The starting design is an antibody Fv directed at the DRBM domain of bovine interferon-inducible double-stranded RNA-dependent protein kinase activator A.

Target sequence: TPIQVLHEYGMKTKNIPVYECERSDVQIHVPTFTFRVTVGDITCTGEGTSKKLAKHRAAEAAINILKA

Starting design: VH: EVQLVESGGGLVQPGGSLRLSCAASGFTLRRHDMNWVRQAPGKGLEWVGEIMNERSRSTTHYAESVKGRFTISRDDSKNSLYLQMNSLKTEDTAVYYCAREAYYYYDDNYDDSGFDPWGQGTTVTVSS VL: DIVMTQTPLSLSVTPGQPASISCKSSQSLVDKYGYTYLNWVLQKPGQSPQRLIYELSNRASGVPDRFSGSGSGTDFTLKISRVEAEDVGVYYCMQDKQTPTFGQGTKLEIK

All structures and binding effects here are predicted from modelled interfaces, not measured. Numbering is sequential along each chain, with no antibody scheme. Binder residues are marked VH or VL, and unmarked residues are the target's.

VH Asp33, VH Glu50 and VH Glu101 form salt bridges with the target's helical Lys51. CDR-H2 lies along the strand bearing Cys21, and VH Tyr110 reaches Gln4 and His7. In CDR-L1, VL Tyr33 rests against Pro2, Leu53, His56, Arg57 and Glu60. Each mutant is built on the best design so far, called the template.

## Mutant 1: VH 52 and VL 97

With glycine in place of VH Met52 and tyrosine in place of VL Lys97, the complex is predicted to be about equally stable. Glycine gives up methionine's packing against Cys21, Phe35 and Lys51, while the tyrosine makes a backbone hydrogen bond to Thr49. The pose shifts and CDR-H3 adds contacts, perhaps compensating. Neither mutation is kept.

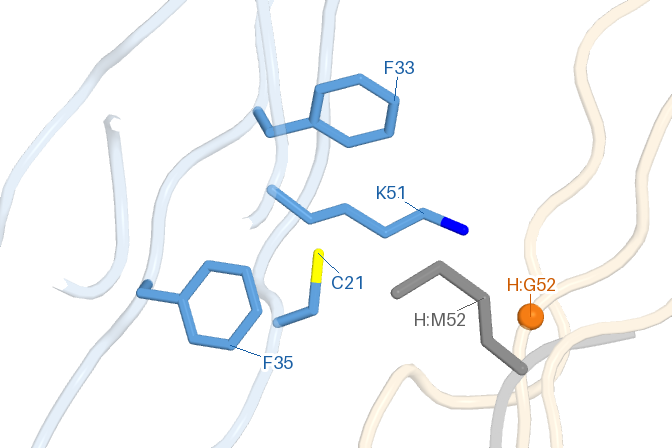
Glycine (orange) in place of VH Met52 (gray), with target Cys21, Phe33, Phe35 and Lys51 in blue. Only one of the repeated predictions is pictured each time, with dashes for its possible hydrogen bonds; the text goes by what most predictions agree on, which may be fewer bonds.

## Mutant 2: VL 33

Modeling suggests that, with proline in place of VL Tyr33, the binder roughly retains its affinity. Proline still touches Leu53 and His56 but loses Pro2, Arg57 and the hydrogen bond to Glu60. VL Lys32 no longer sits near the like-charged Arg57, which may offset the loss. The template stays.

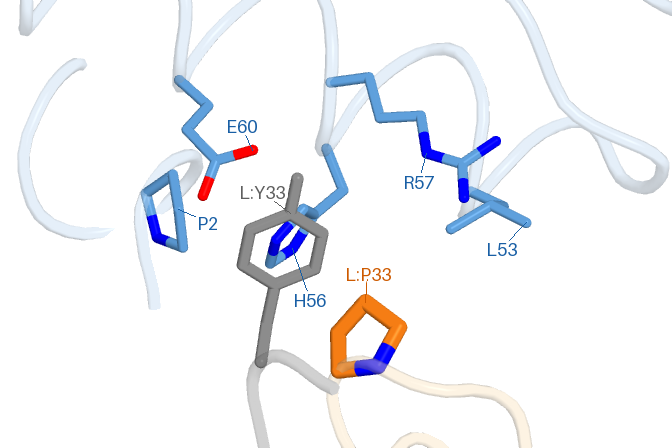
Proline in place of VL Tyr33, with target Pro2, Leu53, His56, Arg57 and Glu60.

## Mutant 3: VH 57

Proline in place of VH Arg57 likely makes the binder neither tighter nor looser than the template. CDR-H2 loses a hydrogen bond to the Glu22 backbone, possibly balanced by VH Arg55 meeting Glu20 and VL Lys32 pairing with Glu60. Arginine is retained.

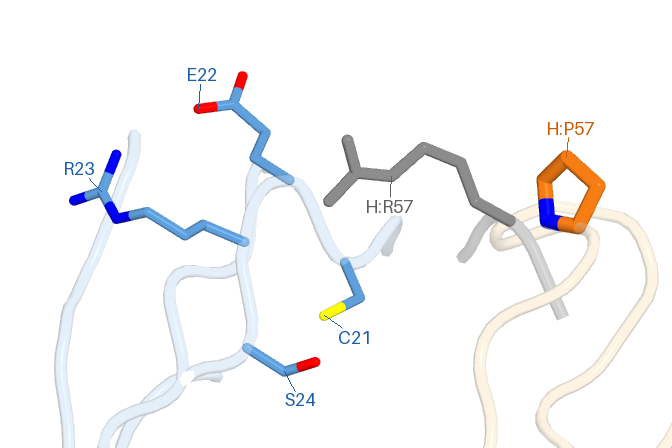
Proline in place of VH Arg57, with target Cys21, Glu22, Arg23 and Ser24.

## Mutant 4: VH 56

With aspartate in place of VH Ser56, the modelled complex is more stable. Aspartate preserves serine's hydrogen bond to the Cys21 backbone and also reaches Phe35. Next door, VH Arg57 bonds to the same backbone and VH Arg55 contacts Glu20, suggesting that CDR-H2 fits the strand more closely. This mutant becomes the template.

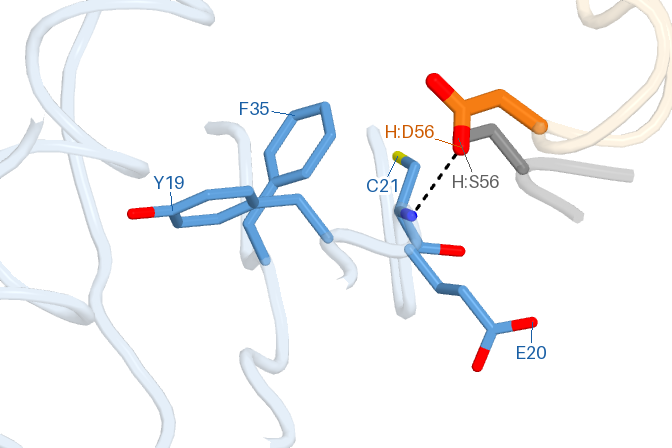
Aspartate in place of VH Ser56, with target Tyr19, Glu20, Cys21 and Phe35.

## Mutant 5: VH 109

Modeling suggests that tyrosine in place of VH Asn109 leaves affinity about the same. The asparagine, in CDR-H3, has no lasting contact, whereas the ring lies against Ile3 and His7. However, VH Tyr110 loses its packing against Gln4 and His7, so one ring seems to stand in for another. The template is unchanged.

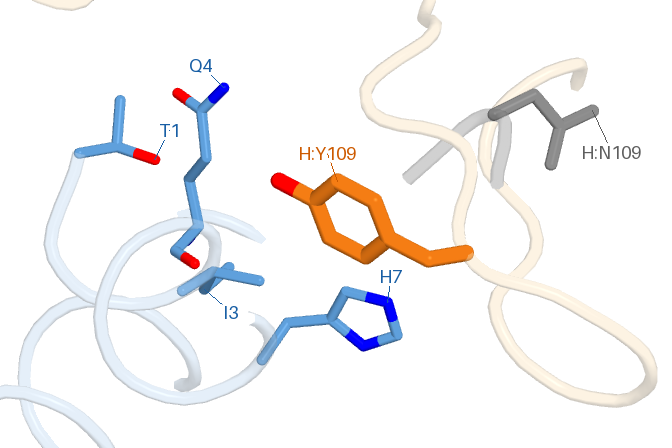
Tyrosine in place of VH Asn109, with target Ile3, Gln4 and His7, the old binder overlaid on the new pose.

## Mutant 6: VL 33

Histidine in place of VL Tyr33 likely makes a far looser binder, and it is set aside. The template's tyrosine covers Pro2, His56 and Arg57 and hydrogen-bonds to Glu60. The mutant cannot be placed reliably on the target, so there are no new contacts to explain the drop.

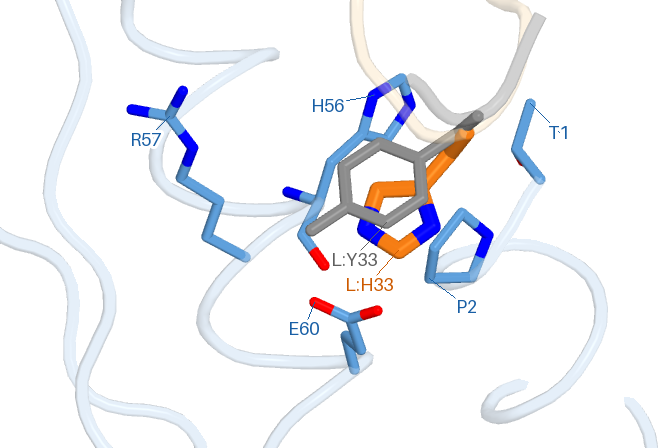
Histidine in place of VL Tyr33, overlaid on the template's pose, with target Pro2, His56, Arg57 and Glu60.

## Mutant 7: VH 103

With glutamine in place of VH Tyr103, the complex is computed to be about as stable as before. The CDR-H3 tyrosine leans on Lys52 and Lys55, while glutamine finds no regular partner. That packing appears dispensable here, and the template stays.

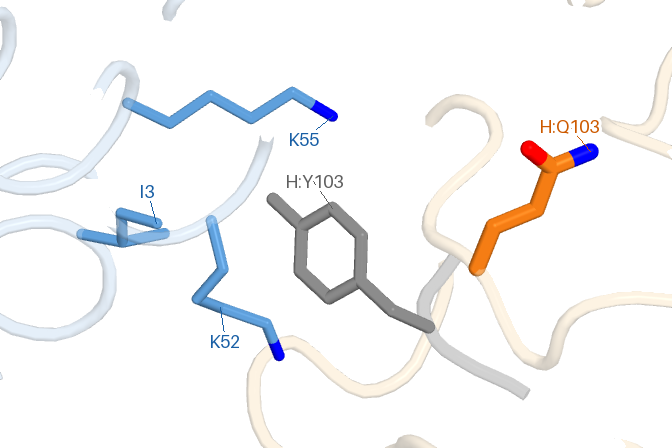
Glutamine in place of VH Tyr103, with target Ile3, Lys52 and Lys55.

## Mutant 8: VH 109 and VL 32

Modeling suggests that, with tyrosine in place of VH Asn109 and glutamate in place of VL Lys32, the binder gains affinity. The tyrosine again meets Ile3 and His7, and the charge reversal exchanges a salt bridge to Glu60 for one to Arg57. Since the tyrosine alone is neutral on this template, the glutamate probably supplies the gain, alone or in concert with it. Both are carried forward.

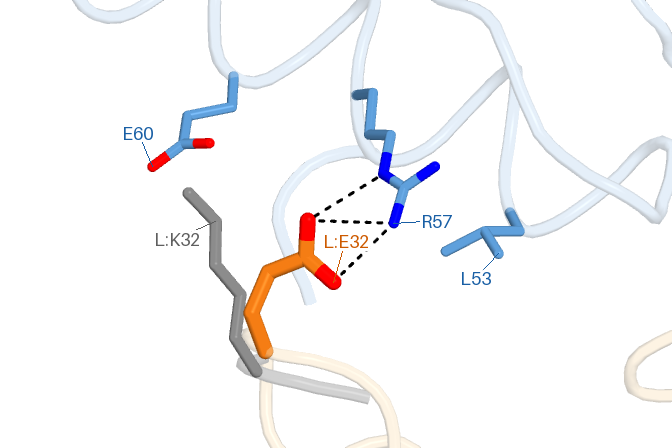
Glutamate in place of VL Lys32, with target Leu53, Arg57 and Glu60.

## Mutant 9: VL 35

Glutamate in place of VL Tyr35 likely makes a tighter binder. The tyrosine hydrogen-bonds to Lys52 and lies against it and His56. Glutamate forms a salt bridge with Lys52 and a hydrogen bond to His56, as VL Asp31 loses its own bond to that histidine. A negative charge plausibly suits this basic helix better than a neutral ring. The mutation joins the template.

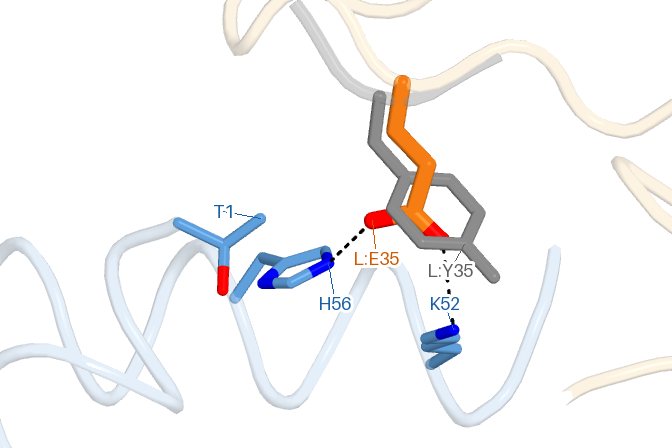
Glutamate in place of VL Tyr35, with target Thr1, Lys52 and His56.

## Mutant 10: VL 31 and VL 98

With threonine in place of VL Asp31 and leucine in place of VL Gln98, the predicted complex is less stable. Threonine still touches Leu53, and leucine still touches Pro31 and Thr49, but VL Lys97 loses its backbone hydrogen bond to Thr49. That loss or the missing negative charge may matter, though neither mutation can be singled out. Both are dropped.

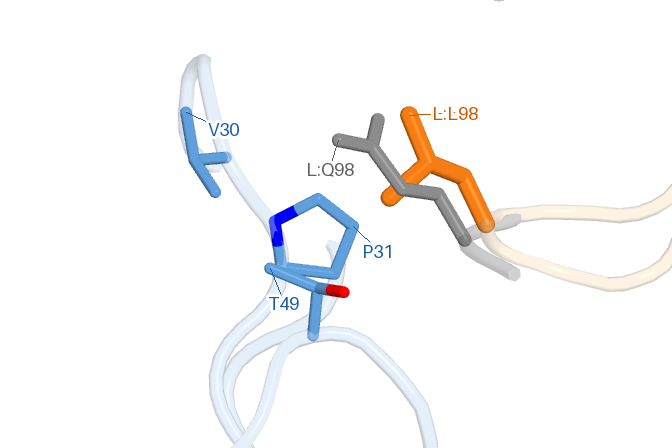
Leucine in place of VL Gln98, with target Val30, Pro31 and Thr49.

## Mutant 11: VL 33

Modeling suggests that leucine in place of VL Tyr33 costs a great deal of affinity. Leucine holds Leu53 and His56 but loses Pro2, Arg57 and Glu60, and the pose shifts. Hydrophobicity without tyrosine's reach and hydroxyl seems insufficient on this template, which stays as it is.

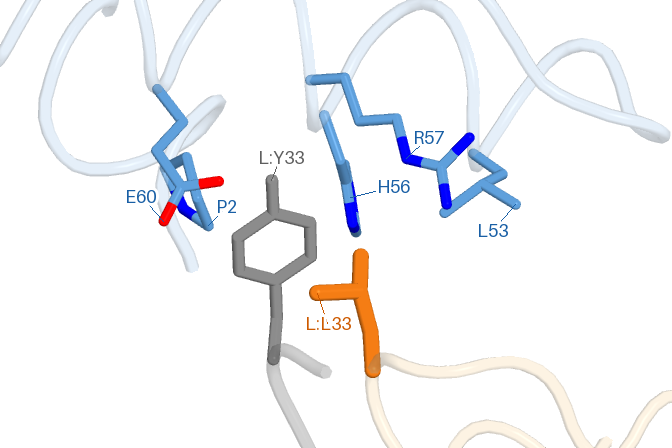
Leucine in place of VL Tyr33, with target Pro2, Leu53, His56, Arg57 and Glu60.

## Mutant 12: VH 50 and VH 56

Aspartate in place of VH Glu50, with tyrosine in place of VH Asp56, likely makes a far looser binder. The shorter acid still pairs with Lys51. The tyrosine spreads over Tyr19, Glu20, Cys21 and Phe35, but neither it nor VH Arg57 bonds to the Cys21 backbone. Added packing may be a poor trade for those bonds, although the shortened acid could also contribute. Neither is kept.

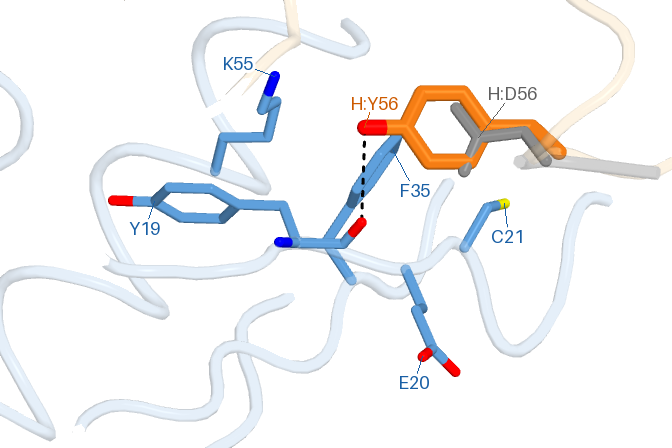
Tyrosine in place of VH Asp56, with target Tyr19, Glu20, Cys21 and Phe35.

## Mutant 13: VH 109

With aspartate in place of VH Tyr109, the complex is expected to be less stable. The small, charged side chain abandons Ile3, Gln4 and His7. VH Tyr105 also lets go of His7, and a new contact there from VH Asp108 apparently cannot make up the difference. Tyrosine stays.

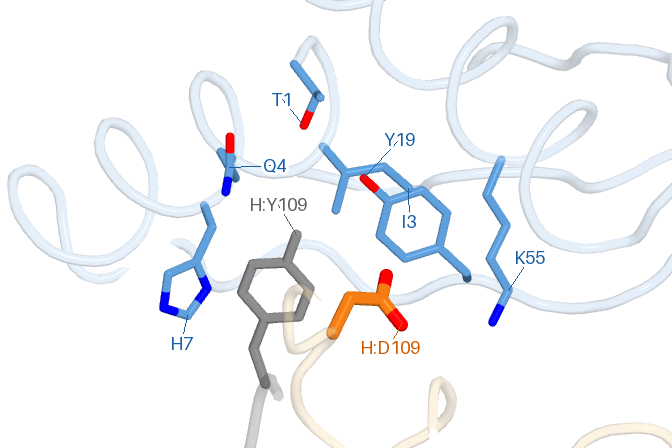
Aspartate in place of VH Tyr109, with target Ile3, Gln4, His7 and Tyr19.

## Mutant 14: VH 111 and VL 33

Modeling suggests that, with serine in place of VH Asp111 and tryptophan in place of VL Tyr33, the binder loses affinity. Tryptophan preserves most of tyrosine's contacts, including the Glu60 hydrogen bond. Serine forfeits a salt bridge to Lys52, and VH Asp112 loses its backbone bond to that lysine. The contacts point toward the serine, but it is not tested alone. The template stands.

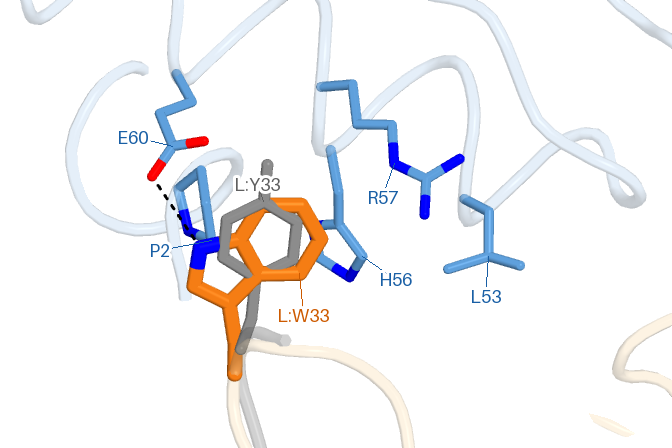
Tryptophan in place of VL Tyr33, with target Pro2, Leu53, His56, Arg57 and Glu60.

## Mutant 15: VL 31 and VL 33

Glutamate in place of VL Asp31, with serine in place of VL Tyr33, likely loosens binding greatly. Glutamate keeps the charge and the Leu53 contact, whereas serine only grazes His56. Losing the ring is the more plausible cause, though the mutations come together and VH Tyr105 also leaves His7. Both are discarded.

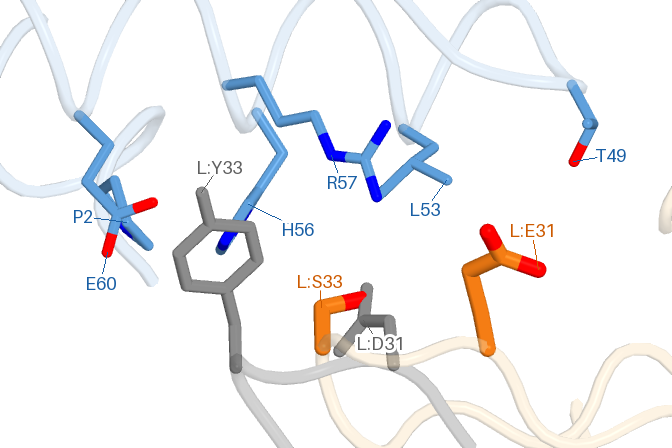
Serine in place of VL Tyr33 and glutamate in place of VL Asp31, with target Leu53, His56, Arg57 and Glu60.

## Mutant 16: VL 33

With arginine in place of VL Tyr33, the modelled complex is far less stable. Arginine could in principle pair with Glu60, yet it contacts only Leu53 and His56, perhaps repelled by Arg57. The binder shifts, and VH Asp56 loses its hold on Cys21. Tyrosine remains.

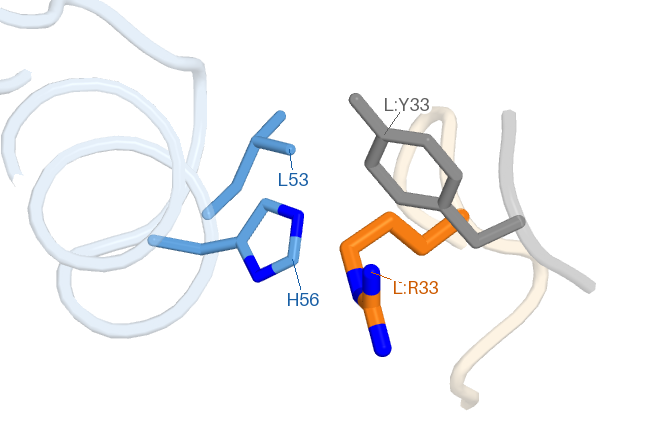
Arginine in place of VL Tyr33, with target Leu53 and His56, the old binder overlaid on the new pose.

## Mutant 17: VH 33 and VH 111

Modeling suggests that, with asparagine in place of VH Asp33 and phenylalanine in place of VH Asp111, affinity falls sharply. Asparagine touches Lys51 without a salt bridge, and phenylalanine merely brushes Lys52, the partner of the acid it replaces. Removing charge beside both lysines probably explains the fall, though each mutation's share is unknown. Neither is adopted.

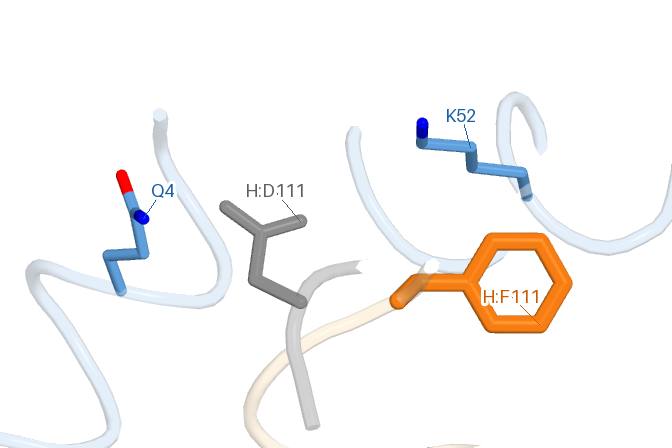
Phenylalanine in place of VH Asp111, with target Gln4 and Lys52.

## Mutant 18: VH 109

Isoleucine in place of VH Tyr109 likely makes a looser binder. It keeps Ile3 and adds Tyr19 but misses Gln4 and His7. As with aspartate here, VH Tyr105 also loses His7, suggesting that on this template the ring helps hold CDR-H3 against that helix. The mutation is not kept.

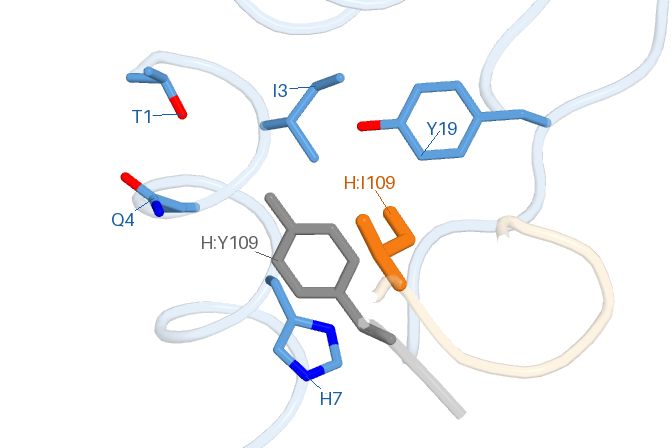
Isoleucine in place of VH Tyr109, with target Ile3, Gln4, His7 and Tyr19.

## The resulting design

Mutant 9 ranks highest, carrying VH Asp56, VH Tyr109, VL Glu32 and VL Glu35. It is predicted to bind far better than the start, with moderate confidence in its modelled interface.

Final design: VH: EVQLVESGGGLVQPGGSLRLSCAASGFTLRRHDMNWVRQAPGKGLEWVGEIMNERDRSTTHYAESVKGRFTISRDDSKNSLYLQMNSLKTEDTAVYYCAREAYYYYDDYYDDSGFDPWGQGTTVTVSS VL: DIVMTQTPLSLSVTPGQPASISCKSSQSLVDEYGETYLNWVLQKPGQSPQRLIYELSNRASGVPDRFSGSGSGTDFTLKISRVEAEDVGVYYCMQDKQTPTFGQGTKLEIK

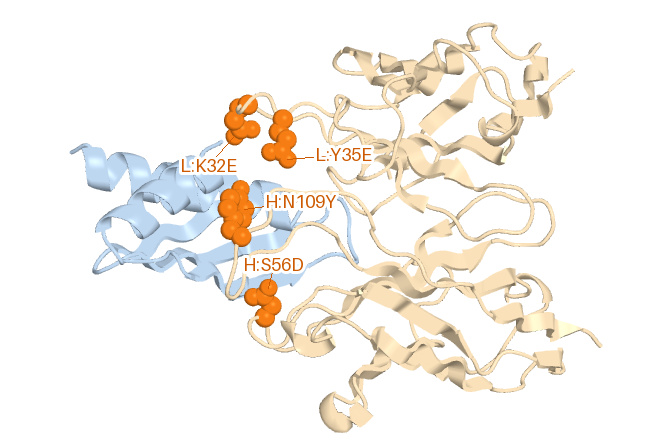
The final complex, with the target in pale blue, the binder in pale orange and side chains that differ from the start as orange spheres.

The predictions favor acidic side chains around the target's basic helix: VH Asp33, VH Glu50 and VH Glu101 at Lys51; VH Asp111, VL Glu35 and VL Glu55 at Lys52; and VL Glu32 at Arg57. Along the strand, they favor a compact aspartate at VH 56 that bonds to the Cys21 backbone.

They also favor tyrosine at VL 33, spanning Pro2 and the helix to bond with Glu60, and at VH 109, covering Ile3 and His7 alongside VH Tyr105. Both preferences depend on context, since proline at VL 33 and asparagine at VH 109 do about as well as tyrosine on earlier templates. On the final design, the predictions argue against small, aliphatic or basic residues at VL 33, removing the ring at VH 109, and neutralizing the acids that face the lysines. Bulk at VH 56 is also suspect, at least when paired with a shorter acid at VH 50.